# Fitting an antibody to a worm lipid-transfer protein

The surface this antibody covered runs from a strand, through a short loop, onto neighboring helices, with hydrophobic side chains lying among lysines. It belongs to non-specific lipid-transfer protein-like 1 from Caenorhabditis elegans. All structures and binding outcomes here were predicted by computer, and none was measured.

Target sequence: MAFKSDVIFEEIKERIATDKEMVKKVGTSFRMTIAGADGKTKVWTIDAKSDTPYVGDDSSRPVEIEINIKDSDFIAIAAGKMKPDQAFMQGKMKLKGNIAKAMKLRTILDPKMLKAKL

Starting antibody Fv: VH: QVQLQQSGPRLVRPSQTLSLTCAISGDSISNSGYAWSWIRQSPSRGLEWLGRTYAGDEPDNDYAVSVKSRITVNPDTSRNQFTLQLNSVTPEDTALYYCAREDWNYDFGSNYNKDYWGQGTLVTVSS VL: QSALTQPASVSGSPGQSITISCTGTSSDVEDLLFFNWYQQHPDKAPKVLLYEVSKRSSGVSSRFSGSKSGNTASLTISGLQAEDQADYHCSSLGDDLKWVFGGGTKLTVL

Backbone model:
């Protein structure tokens, strides 16, 4: 079962590799655990904090923020149907770490940049 | 035991800057996951949250819209303290001012919130 | 900034239960989930009783309970005691991560 969020993470990977201002603005690191409709999960690491920005499946990298979210809710954020802070306040995005740093997801999951990839 | 100790002048003239200091003991201002805030209380407006600092380069400070043009909250990590500066004060800024720690740490839907407030400083703005 | 509306005062007799309401009046926030309740005795700083609607802060008696329906949070104090006479404040976190407070409720124990 493919995750619909995969195309979004590939776009984030390209943006982090090419947009140094976005990396600087984000300035933190995430482990994203995406839950599929069938109960299976997929884990992505987004590192915009270290000197070597990274997006991929290397779970050995330390992160500041851990996020659990359903694939469908992640897509709703990328499509602009739901804000990351709203998803957190409604219990749809579960996190470990500092929520103020976690809201840097707004910069990463900007619907203006991601909606076309859906 | 975490304690927040406030200091600063209790009388400020209109148009001047109100400055208060909050010294932290039993915790570090640099502890990730906390934010450090100022709240004030007056009979006419009750409790008002004014703003916070995260004591780092990111995230930027947050300020209440009502005071955003006049307020600065400055961390001083070397002295383990933070300050409030409120510019261009009027008698409407007369209030009891509190500093506080905000707990922003979450653990997958849990947050242990130990609320620590300073003792309060009554600041009067008058000529 | 949106206001939270609380009754100015409530009263009760020892042993009874009372409820204090806190209602968001702004249309800008669809569901307010992060309601806190504070108790404030005279000449003291406020002390958090409940956070995240219904979670009791450390050392707070189970006589204090919280609930929420829509944009209205409720604080219930059962088995009212003389020491419960105080001011009670609610607060909520907006989706911009800024706190707002209600006007406060004075509880009198008769």
């Amino acid at each position: 079962m493919a995750f619909k969020s995969d195309v979004i993470f590939e776009e984030i990977k390209e943006r982090i590799a090419t947009d140094k201002e976005m990396v600087k603005k984000v300035g933190t690191s995430f482990r994203m655990t995406i839950a599929g409709a069938d109960g299976k999960t997929k884990v992505w690491t987004i590192d915009a904090k270290s000197d070597t920005p990274y997006v991929g499946d290397d779970s050995s990298r330390p992160v500041e923020i851990e996020i659990n979210i359903k694939d469908s809710d992640f897509i709703a954020i990328a499509a602009g149907k739901m804000k990351p802070d709203q998803a957190f306040m409604q219990g749809k995005m579960k996190l470990k770490g500092n929520i103020a740093k976690a809201m840097k997801l707004r910069t990463i999951l900007d619907p203006k940049m991601l909606k076309a990839k859906l | 035991q975490v304690q927040l100790q406030q200091s600063g002048p209790r009388l400020v003239r209109p148009s001047q800057t109100l400055s208060l200091t909050c010294a932290i003991s039993g915790d570090s201002i640099s502890n990730s996951g906390y934010a450090w805030s100022w709240i004030r209380q007056s009979p006419s407006r009750g409790l008002e949250w004014l703003g916070r600092t995260y004591a780092g380069d990111e995230p930027d400070n947050d300020y209440a819209v009502s005071v955003k043009s006049r307020i600065t909250v400055n961390p001083d990590t070397s002295r383990n303290q933070f300050t409030l500066q409120l510019n261009s004060v009027t008698p409407e800024d007369t209030a009891l001012y509190y500093c506080a720690r905000e707990d922003w740490n979450y653990d997958f839907g849990s947050n242990y919130n130990k609320d620590y407030w300073g003792q309060g400083t009554l600041v009067t703005v008058s000529s | 900034q949106s206001a939270l509306t609380q009754p100015a005062s409530v009263s009760g007799s020892p042993g009874q239960s009372i409820t204090i309401s806190c209602t968001g009046t702004s249309s800008d926030v669809e569901d307010l989930l992060f309601f806190n309740w504070y108790q404030q005795h005279p000449d003291k700083a406020p002390k958090v009783l409940l956070y995240e609607v219904s979670k009791r802060s450390s050392g707070v008696s189970s006589r204090f309970s919280g609930s929420k329906s829509g944009n209205t949070a409720s604080l219930t104090i059962s088995g009212l005691q003389a020491e419960d006479q105080a001011d009670y404040h609610c607060s909520s976190l907006g989706d911009d991560l800024k706190w707002v407070f209600g006007g406060g409720t004075k509880l009198t124990v008769l």

Antibody residues are marked HC (heavy chain) or LC (light chain), and unmarked residues belong to the target. Numbering runs sequentially along each chain. Each variant was built on, and compared with, the current lead, initially the starting design.

## The heavy-chain loops and the target's strand

HC Glu58→Tyr replaced a CDR-H2 residue with no steady target contact. The variant was predicted to perform worse than the current lead. It could not be placed confidently on the target, leaving the cause unclear.

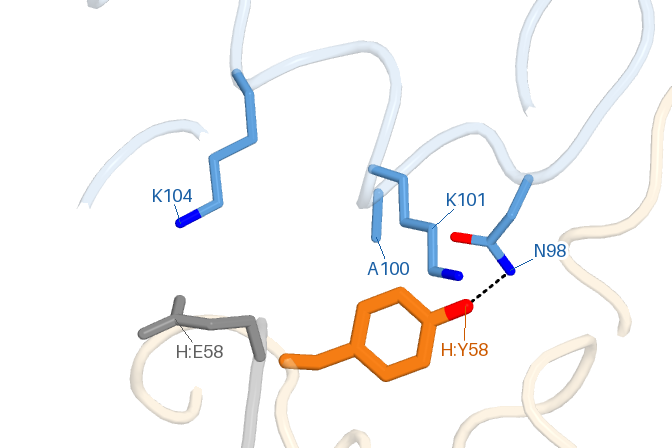
HC Glu58→Tyr near Asn98, Ala100, Lys101 and Lys104, with the old side chain gray, the new one orange and target residues blue. Dashes in these pictures mark polar contacts in a single prediction; the text goes by what most predictions agree on, which may be fewer bonds.

HC Tyr106→Leu, HC Asp107→Glu and HC Phe108→Leu changed CDR-H3. The tyrosine had rested against Phe88, Leu95 and Ile99, the aspartate against Lys96, and the phenylalanine across Glu66, Asn68, Lys94, Leu95 and Lys96. Once these replacements were made, the predicted interaction was undermined. No reliable pose emerged, perhaps because leucines cover less surface than aromatic rings.

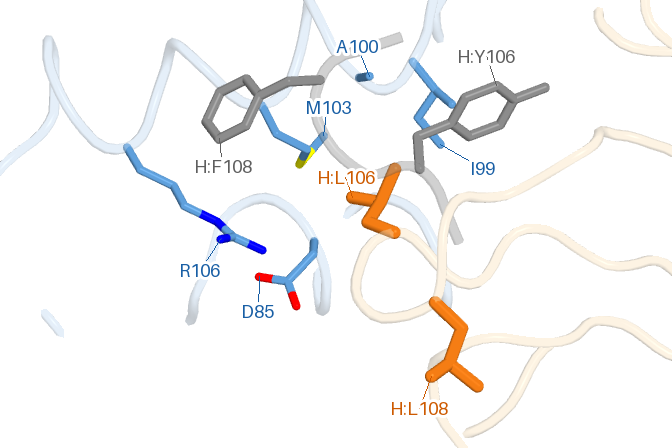
HC Tyr106→Leu and HC Phe108→Leu near Asp85, Ile99, Ala100, Met103 and Arg106, with the old binder overlaid on the new pose.

HC Phe108→Gly stripped the side chain from a residue whose backbone hydrogen-bonded to Leu95. Predicted binding went down, and the pose was uncertain. Glycine may have both removed packing and loosened the loop.

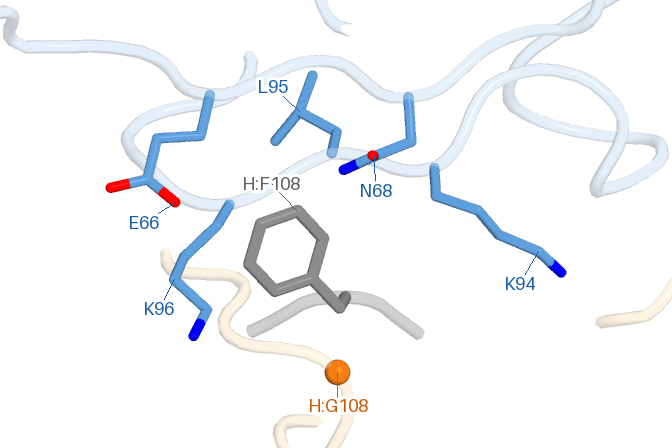
HC Phe108→Gly with Glu66, Asn68, Lys94, Leu95 and Lys96.

HC Tyr106→Leu returned with LC Asp31→Thr and LC Leu33→Phe. The aspartate had grazed Gln90, and the light-chain leucine had touched Met89 and Gln90. The predicted direction for binding was downward. With no dependable pose, the tyrosine's lost hydrophobic packing was only a suspect.

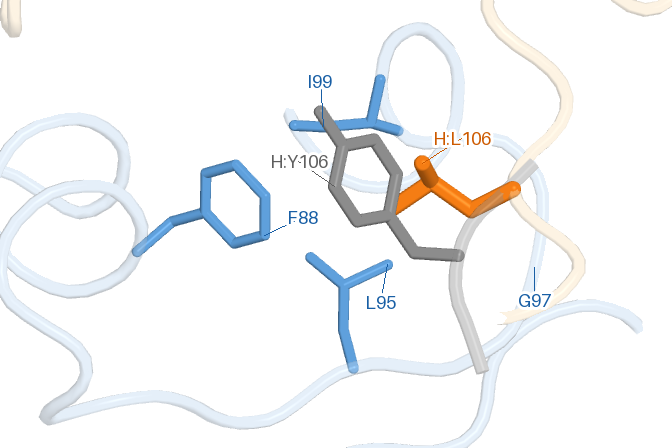
HC Tyr106→Leu with Phe88, Leu95, Gly97 and Ile99.

HC Pro59→Ile, HC Asp107→Met and HC Phe108→His replaced residues lying against Ala100, Lys96 and the strand surface, respectively. This variant performed worse in the prediction. Its placement was too uncertain to single out a cause.

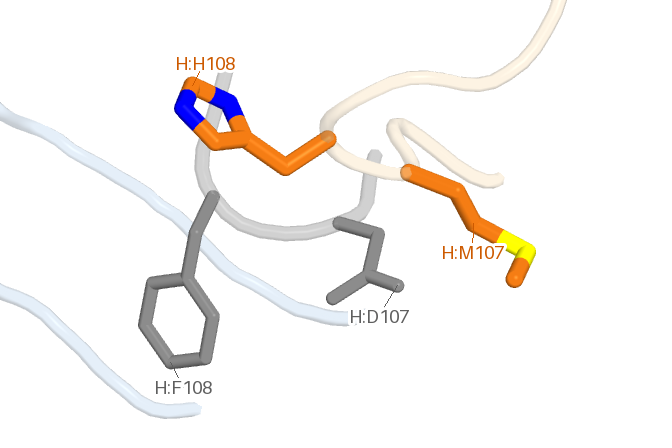
HC Phe108→His and HC Asp107→Met, with the old binder overlaid on the new pose and no target residue close enough to draw.

HC Asp107→Gln and HC Phe108→Leu revisited those strand contacts, joined by LC Gly94→Ile at a position skimming Met89. With these in place, the modelled interaction was preserved, and the starting design remained the current lead. Glutamine still met Lys96, but leucine made no steady contact, and HC Tyr106 lost its backbone bond to Gly97. New packing by HC Tyr112 against Phe88 and Ile99 may have compensated.

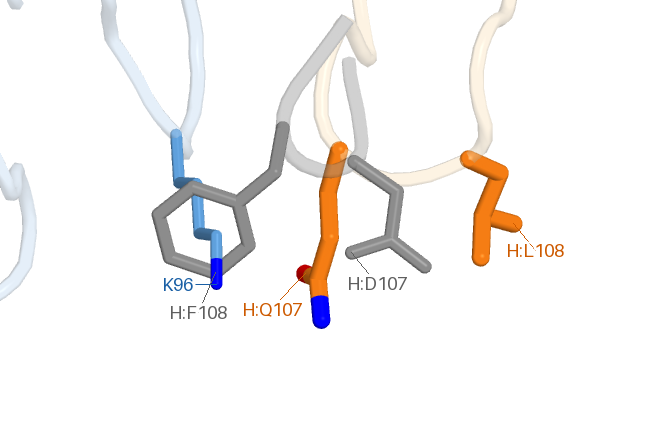
HC Phe108→Leu and HC Asp107→Gln near Lys96, with the old binder overlaid on the new pose.

## Around the target's Ile99

HC Trp104→Phe shrank a residue that lay against Ile99 and shared a backbone hydrogen bond with it. Predicted binding stayed put, and the replacement was not kept. Phenylalanine retained both interactions and reached Ala100, suggesting that a smaller ring sufficed.

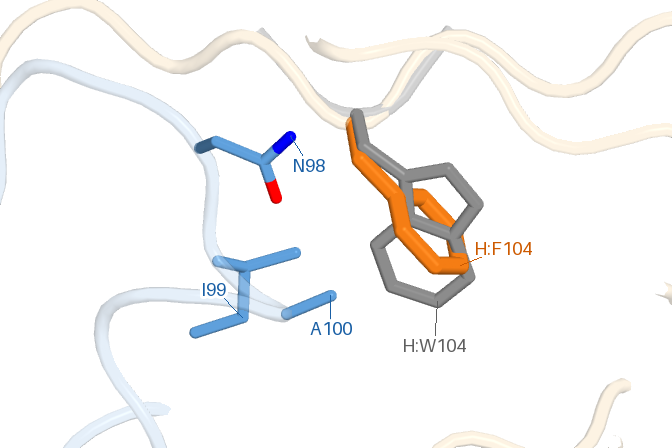
HC Trp104→Phe with Asn98, Ile99 and Ala100.

HC Trp104→Ile changed the same position, alongside LC Asp31→Gly and LC Leu97→Phe, whose original residues had brushed Gln90 and Met103, respectively. Predicted binding moved sharply upward, and this became the current lead. Isoleucine kept the backbone bond and touched Asn98 and Ile99, LC Phe97 settled against Met89 and Ile99, and glycine made only glancing contact. Better burial of hydrophobic surface was a plausible reason, though no single replacement could take the credit.

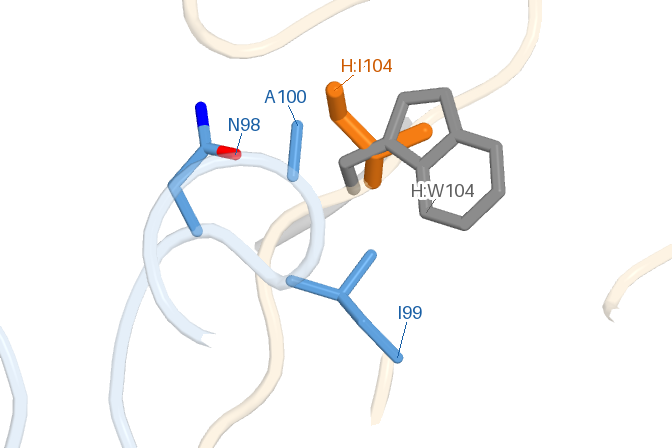
HC Trp104→Ile with Asn98, Ile99 and Ala100.

## The rim of the interface

HC Ala55→Gly, HC Glu102→Ile and HC Tyr112→Leu replaced residues without steady target contacts. The variant was predicted to perform on par with the current lead and was set aside. The new residues also stayed clear of the target, which probably limited their effect, although a salt bridge between HC Glu58 and Lys104 disappeared.

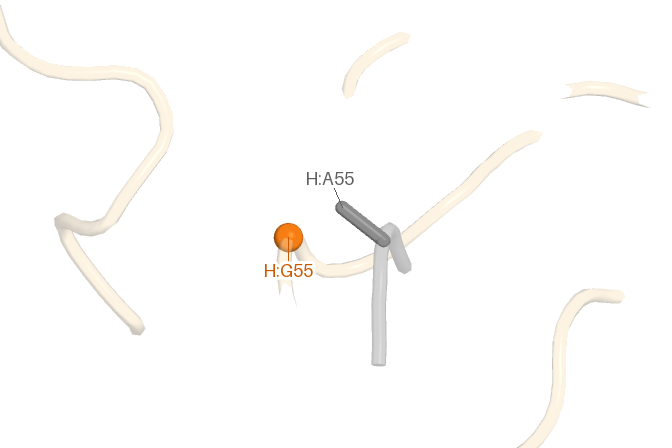
HC Ala55→Gly, with no target residue close enough to draw.

HC Gly33→Ala, HC Asn105→Tyr and LC Leu32→Gly altered faint contacts, the first two around Asn98 and the last at Met89. Once they were made, the computed interaction held level, and the current lead stood. Tyrosine lay against Lys96 and Gly97, while the other two positions lost touch and HC Pro59 left Ala100. Gains and losses may have cancelled.

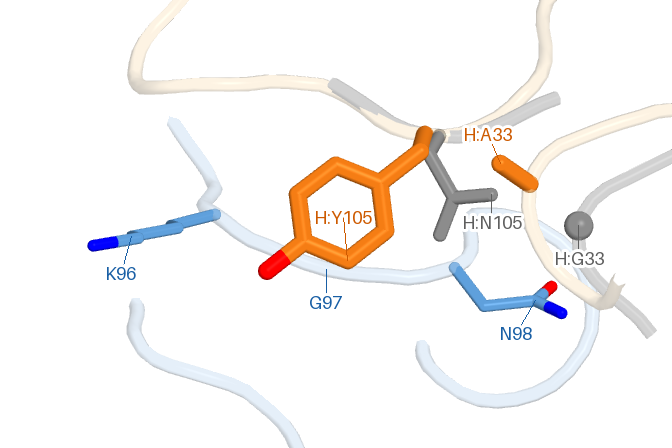
HC Asn105→Tyr and HC Gly33→Ala with Lys96, Gly97 and Asn98.

Next came HC Asn105→Leu, LC Asp95→Ser and LC Trp99→Thr. The asparagine had skimmed Gly97 and Asn98, the aspartate had touched Gln86 and hydrogen-bonded to Gln90, and the tryptophan had no steady target contact. Predicted binding fell steeply, with no trustworthy pose. The tryptophan might have supported the antibody's own loops, but its role was not isolated.

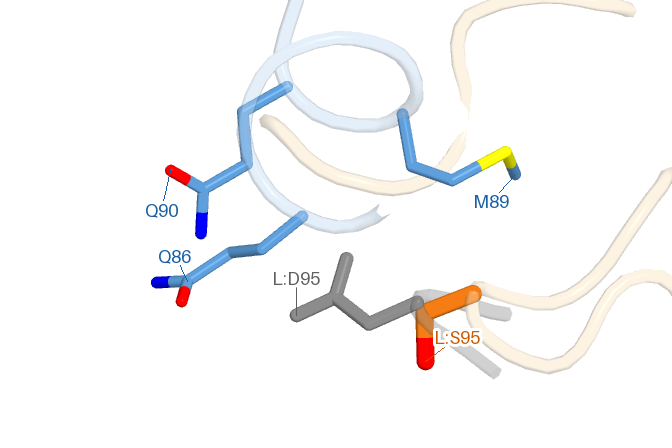
LC Asp95→Ser with Gln86, Met89 and Gln90.

## From the target's Met89 to Asn98

HC Ser32→Ile, HC Ile104→Ser and HC Phe108→Glu replaced residues hydrogen-bonded to Asn98, Ile99 and Leu95, respectively. The predicted trend in binding was downward. The pose shifted, bringing HC Ile32 against Glu64 and Lys96 while serine and glutamate only grazed the target. Losing hydrophobic side chains probably loosened CDR-H3.

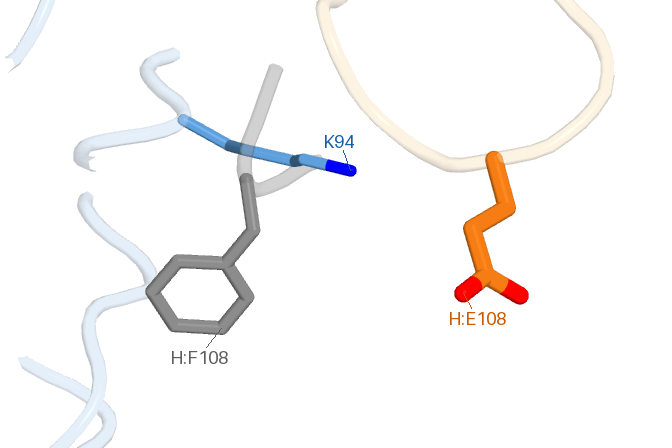
HC Phe108→Glu near Lys94, with the old binder overlaid on the new pose.

HC Asn105→Tyr was then tried alone, at the light contact with Gly97 and Asn98. Its predicted performance matched the current lead, which stayed. Tyrosine rested on Gly97, apparently adding little.

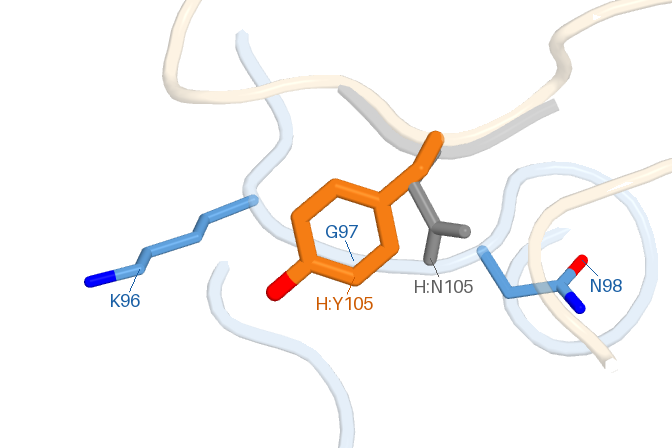
HC Asn105→Tyr with Lys96, Gly97 and Asn98.

HC Ile104→Ser came with LC Leu32→Trp and LC Leu33→Thr. The isoleucine had covered Asn98 and Ile99, while the leucines lay along Met89 to Gly91. After these replacements, the predicted interaction was about as strong, leaving the current lead unchanged. In a shifted pose, serine's backbone bonded to Gly97, tryptophan pressed against Met89, and threonine added a hydrogen bond to that methionine's backbone. The light chain may have offset the lost heavy-chain packing.

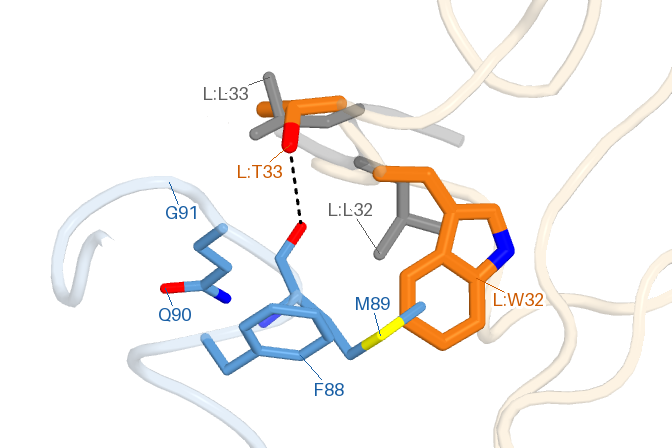
LC Leu33→Thr and LC Leu32→Trp with Phe88, Met89, Gln90 and Gly91.

HC Glu58→Asp, HC Tyr106→Asn and LC Asp95→Phe changed the salt bridge to Lys104, the ring against Phe88, Leu95 and Ile99, and the hydrogen bond to Gln90. Computed binding went down markedly. The salt bridge survived, and phenylalanine met Asp85 and Met89. Asparagine kept the tyrosine's other contacts but missed Phe88. That gap or the lost Gln90 bond may have contributed.

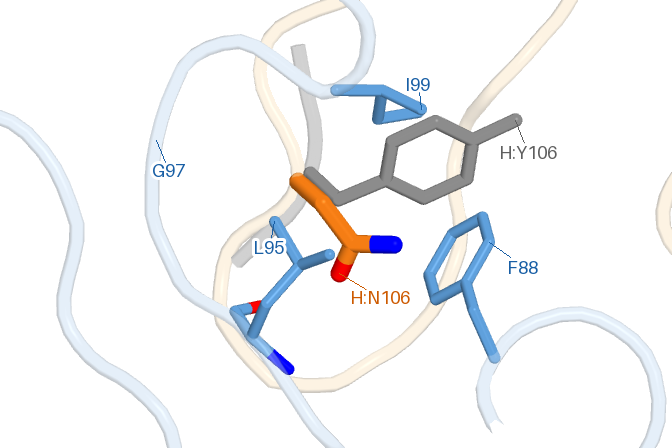
HC Tyr106→Asn with Phe88, Leu95, Gly97 and Ile99.

HC Ser32→Gln, HC Phe108→Glu and LC Leu33→Val involved residues bonded to Asn98, Leu95 and Met89, respectively. The binding prediction pointed downward. Glutamine and valine preserved their predecessors' contacts, whereas glutamate had no steady partner. An acid was probably a poor substitute for a ring lying beside Glu66.

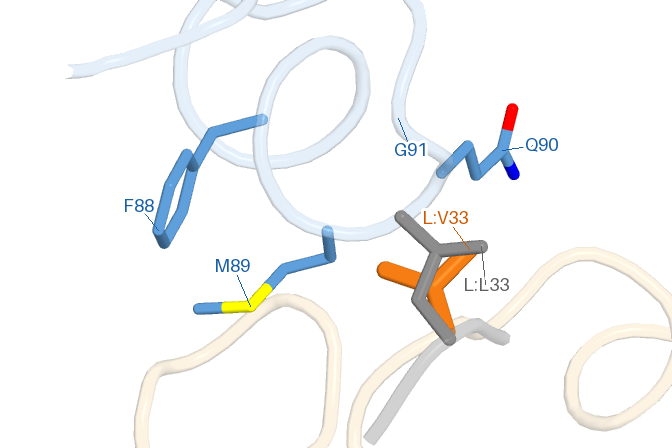
LC Leu33→Val with Phe88, Met89, Gln90 and Gly91.

## The target's helix from Ile99 to Arg106

HC Ser32→Asp, HC Asn105→Tyr and LC Asp95→Ser were combined. The old serine had bonded to Asn98, the asparagine had brushed Gly97 and Asn98, and the old aspartate had engaged Gln86 and Gln90. The variant was predicted to perform slightly better and became the current lead. HC Asp32 kept the Asn98 bond and added a salt bridge to Lys101, tyrosine covered Gly97, and LC Ser95 grazed Asp85 and Met89. The new charge pair may have helped, though it was never tested alone.

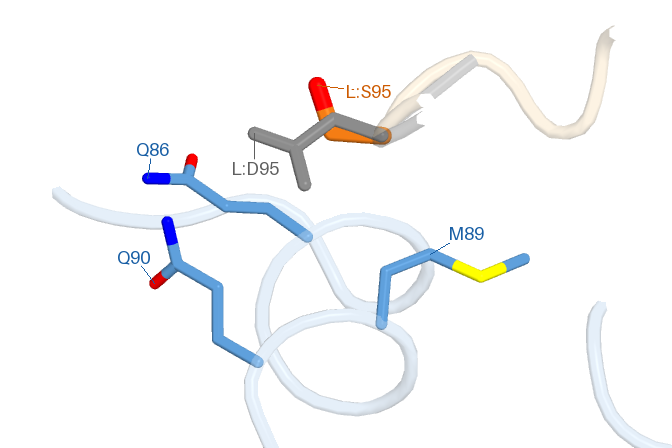
LC Asp95→Ser with Gln86, Met89 and Gln90.

HC Ile104→Phe put a ring where isoleucine had touched Asn98 and Ile99. Once it was made, the predicted interaction strengthened, making this the current lead. Phenylalanine kept the backbone bond and spanned Ile99 and Ala100. LC Phe97 also reached Ala100 and LC Ser95 bonded to Arg106, while LC Leu33 lost its bond to Met89. Since phenylalanine had only matched tryptophan earlier, this position may favor aromatic side chains generally, or depend on its neighbors.

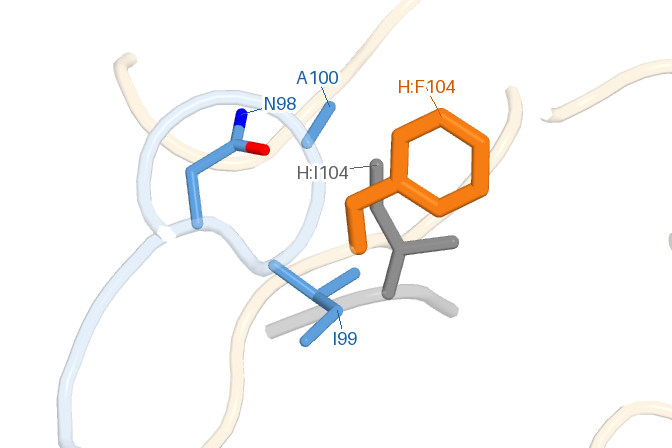
HC Ile104→Phe with Asn98, Ile99 and Ala100.

LC Phe97→Gln replaced the ring now lying against Ile99, Ala100 and Met103. Predicted binding dropped sharply. Glutamine barely reached Asp85, and HC Tyr106 lost contact with Leu95. A flexible, polar side chain was apparently unable to cover this hydrophobic patch.

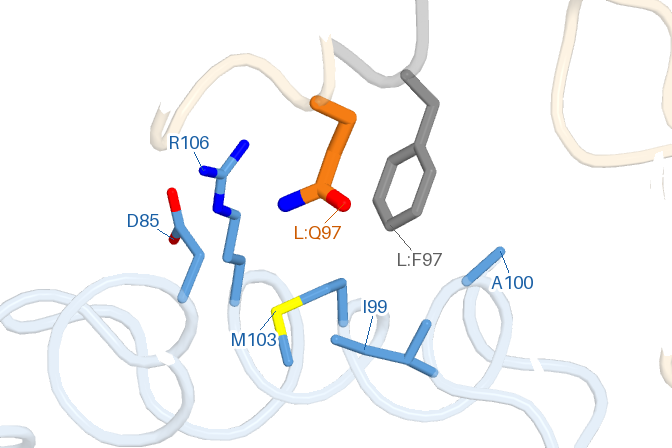
LC Phe97→Gln with Asp85, Ile99, Ala100, Met103 and Arg106.

## The whole interface

The best design carried HC Ser32→Asp, HC Trp104→Phe, HC Asn105→Tyr, LC Asp31→Gly, LC Asp95→Ser and LC Leu97→Phe. It was predicted to bind far better than the start, with a confidently modelled interface.

Final antibody Fv: VH: QVQLQQSGPRLVRPSQTLSLTCAISGDSISNDGYAWSWIRQSPSRGLEWLGRTYAGDEPDNDYAVSVKSRITVNPDTSRNQFTLQLNSVTPEDTALYYCAREDFYYDFGSNYNKDYWGQGTLVTVSS VL: QSALTQPASVSGSPGQSITISCTGTSSDVEGLLFFNWYQQHPDKAPKVLLYEVSKRSSGVSSRFSGSKSGNTASLTISGLQAEDQADYHCSSLGSDFKWVFGGGTKLTVL

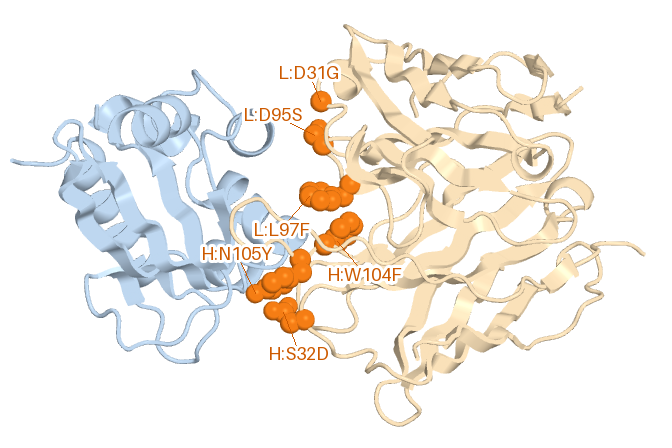
The final complex, with the target pale blue, the binder pale orange and side chains that differ from the start as orange spheres.

The predictions favored aromatic side chains around the target's Ile99: HC Phe104 reaching Ala100, HC Tyr106 reaching Phe88 and Leu95, and LC Phe97 reaching Ala100 and Met103. HC Phe108 extended that coverage across the strands, while backbone hydrogen bonds tied CDR-H3 to Leu95, Gly97 and Ile99. At the rim, acidic HC Asp32 and HC Glu58 complemented Lys101 and Lys104, though the evidence for their value was weaker.

The clearest things to avoid, by these predictions, were glutamine at LC 97, glycine at HC 108 and tyrosine at HC 58, each unfavorable alone. Every combination that removed HC Tyr106 or placed glutamate at HC 108 also fared worse. Leucine at HC 108 and serine at HC 104 were each tolerated once, alongside new contacts elsewhere, but the favored binder kept rings at both.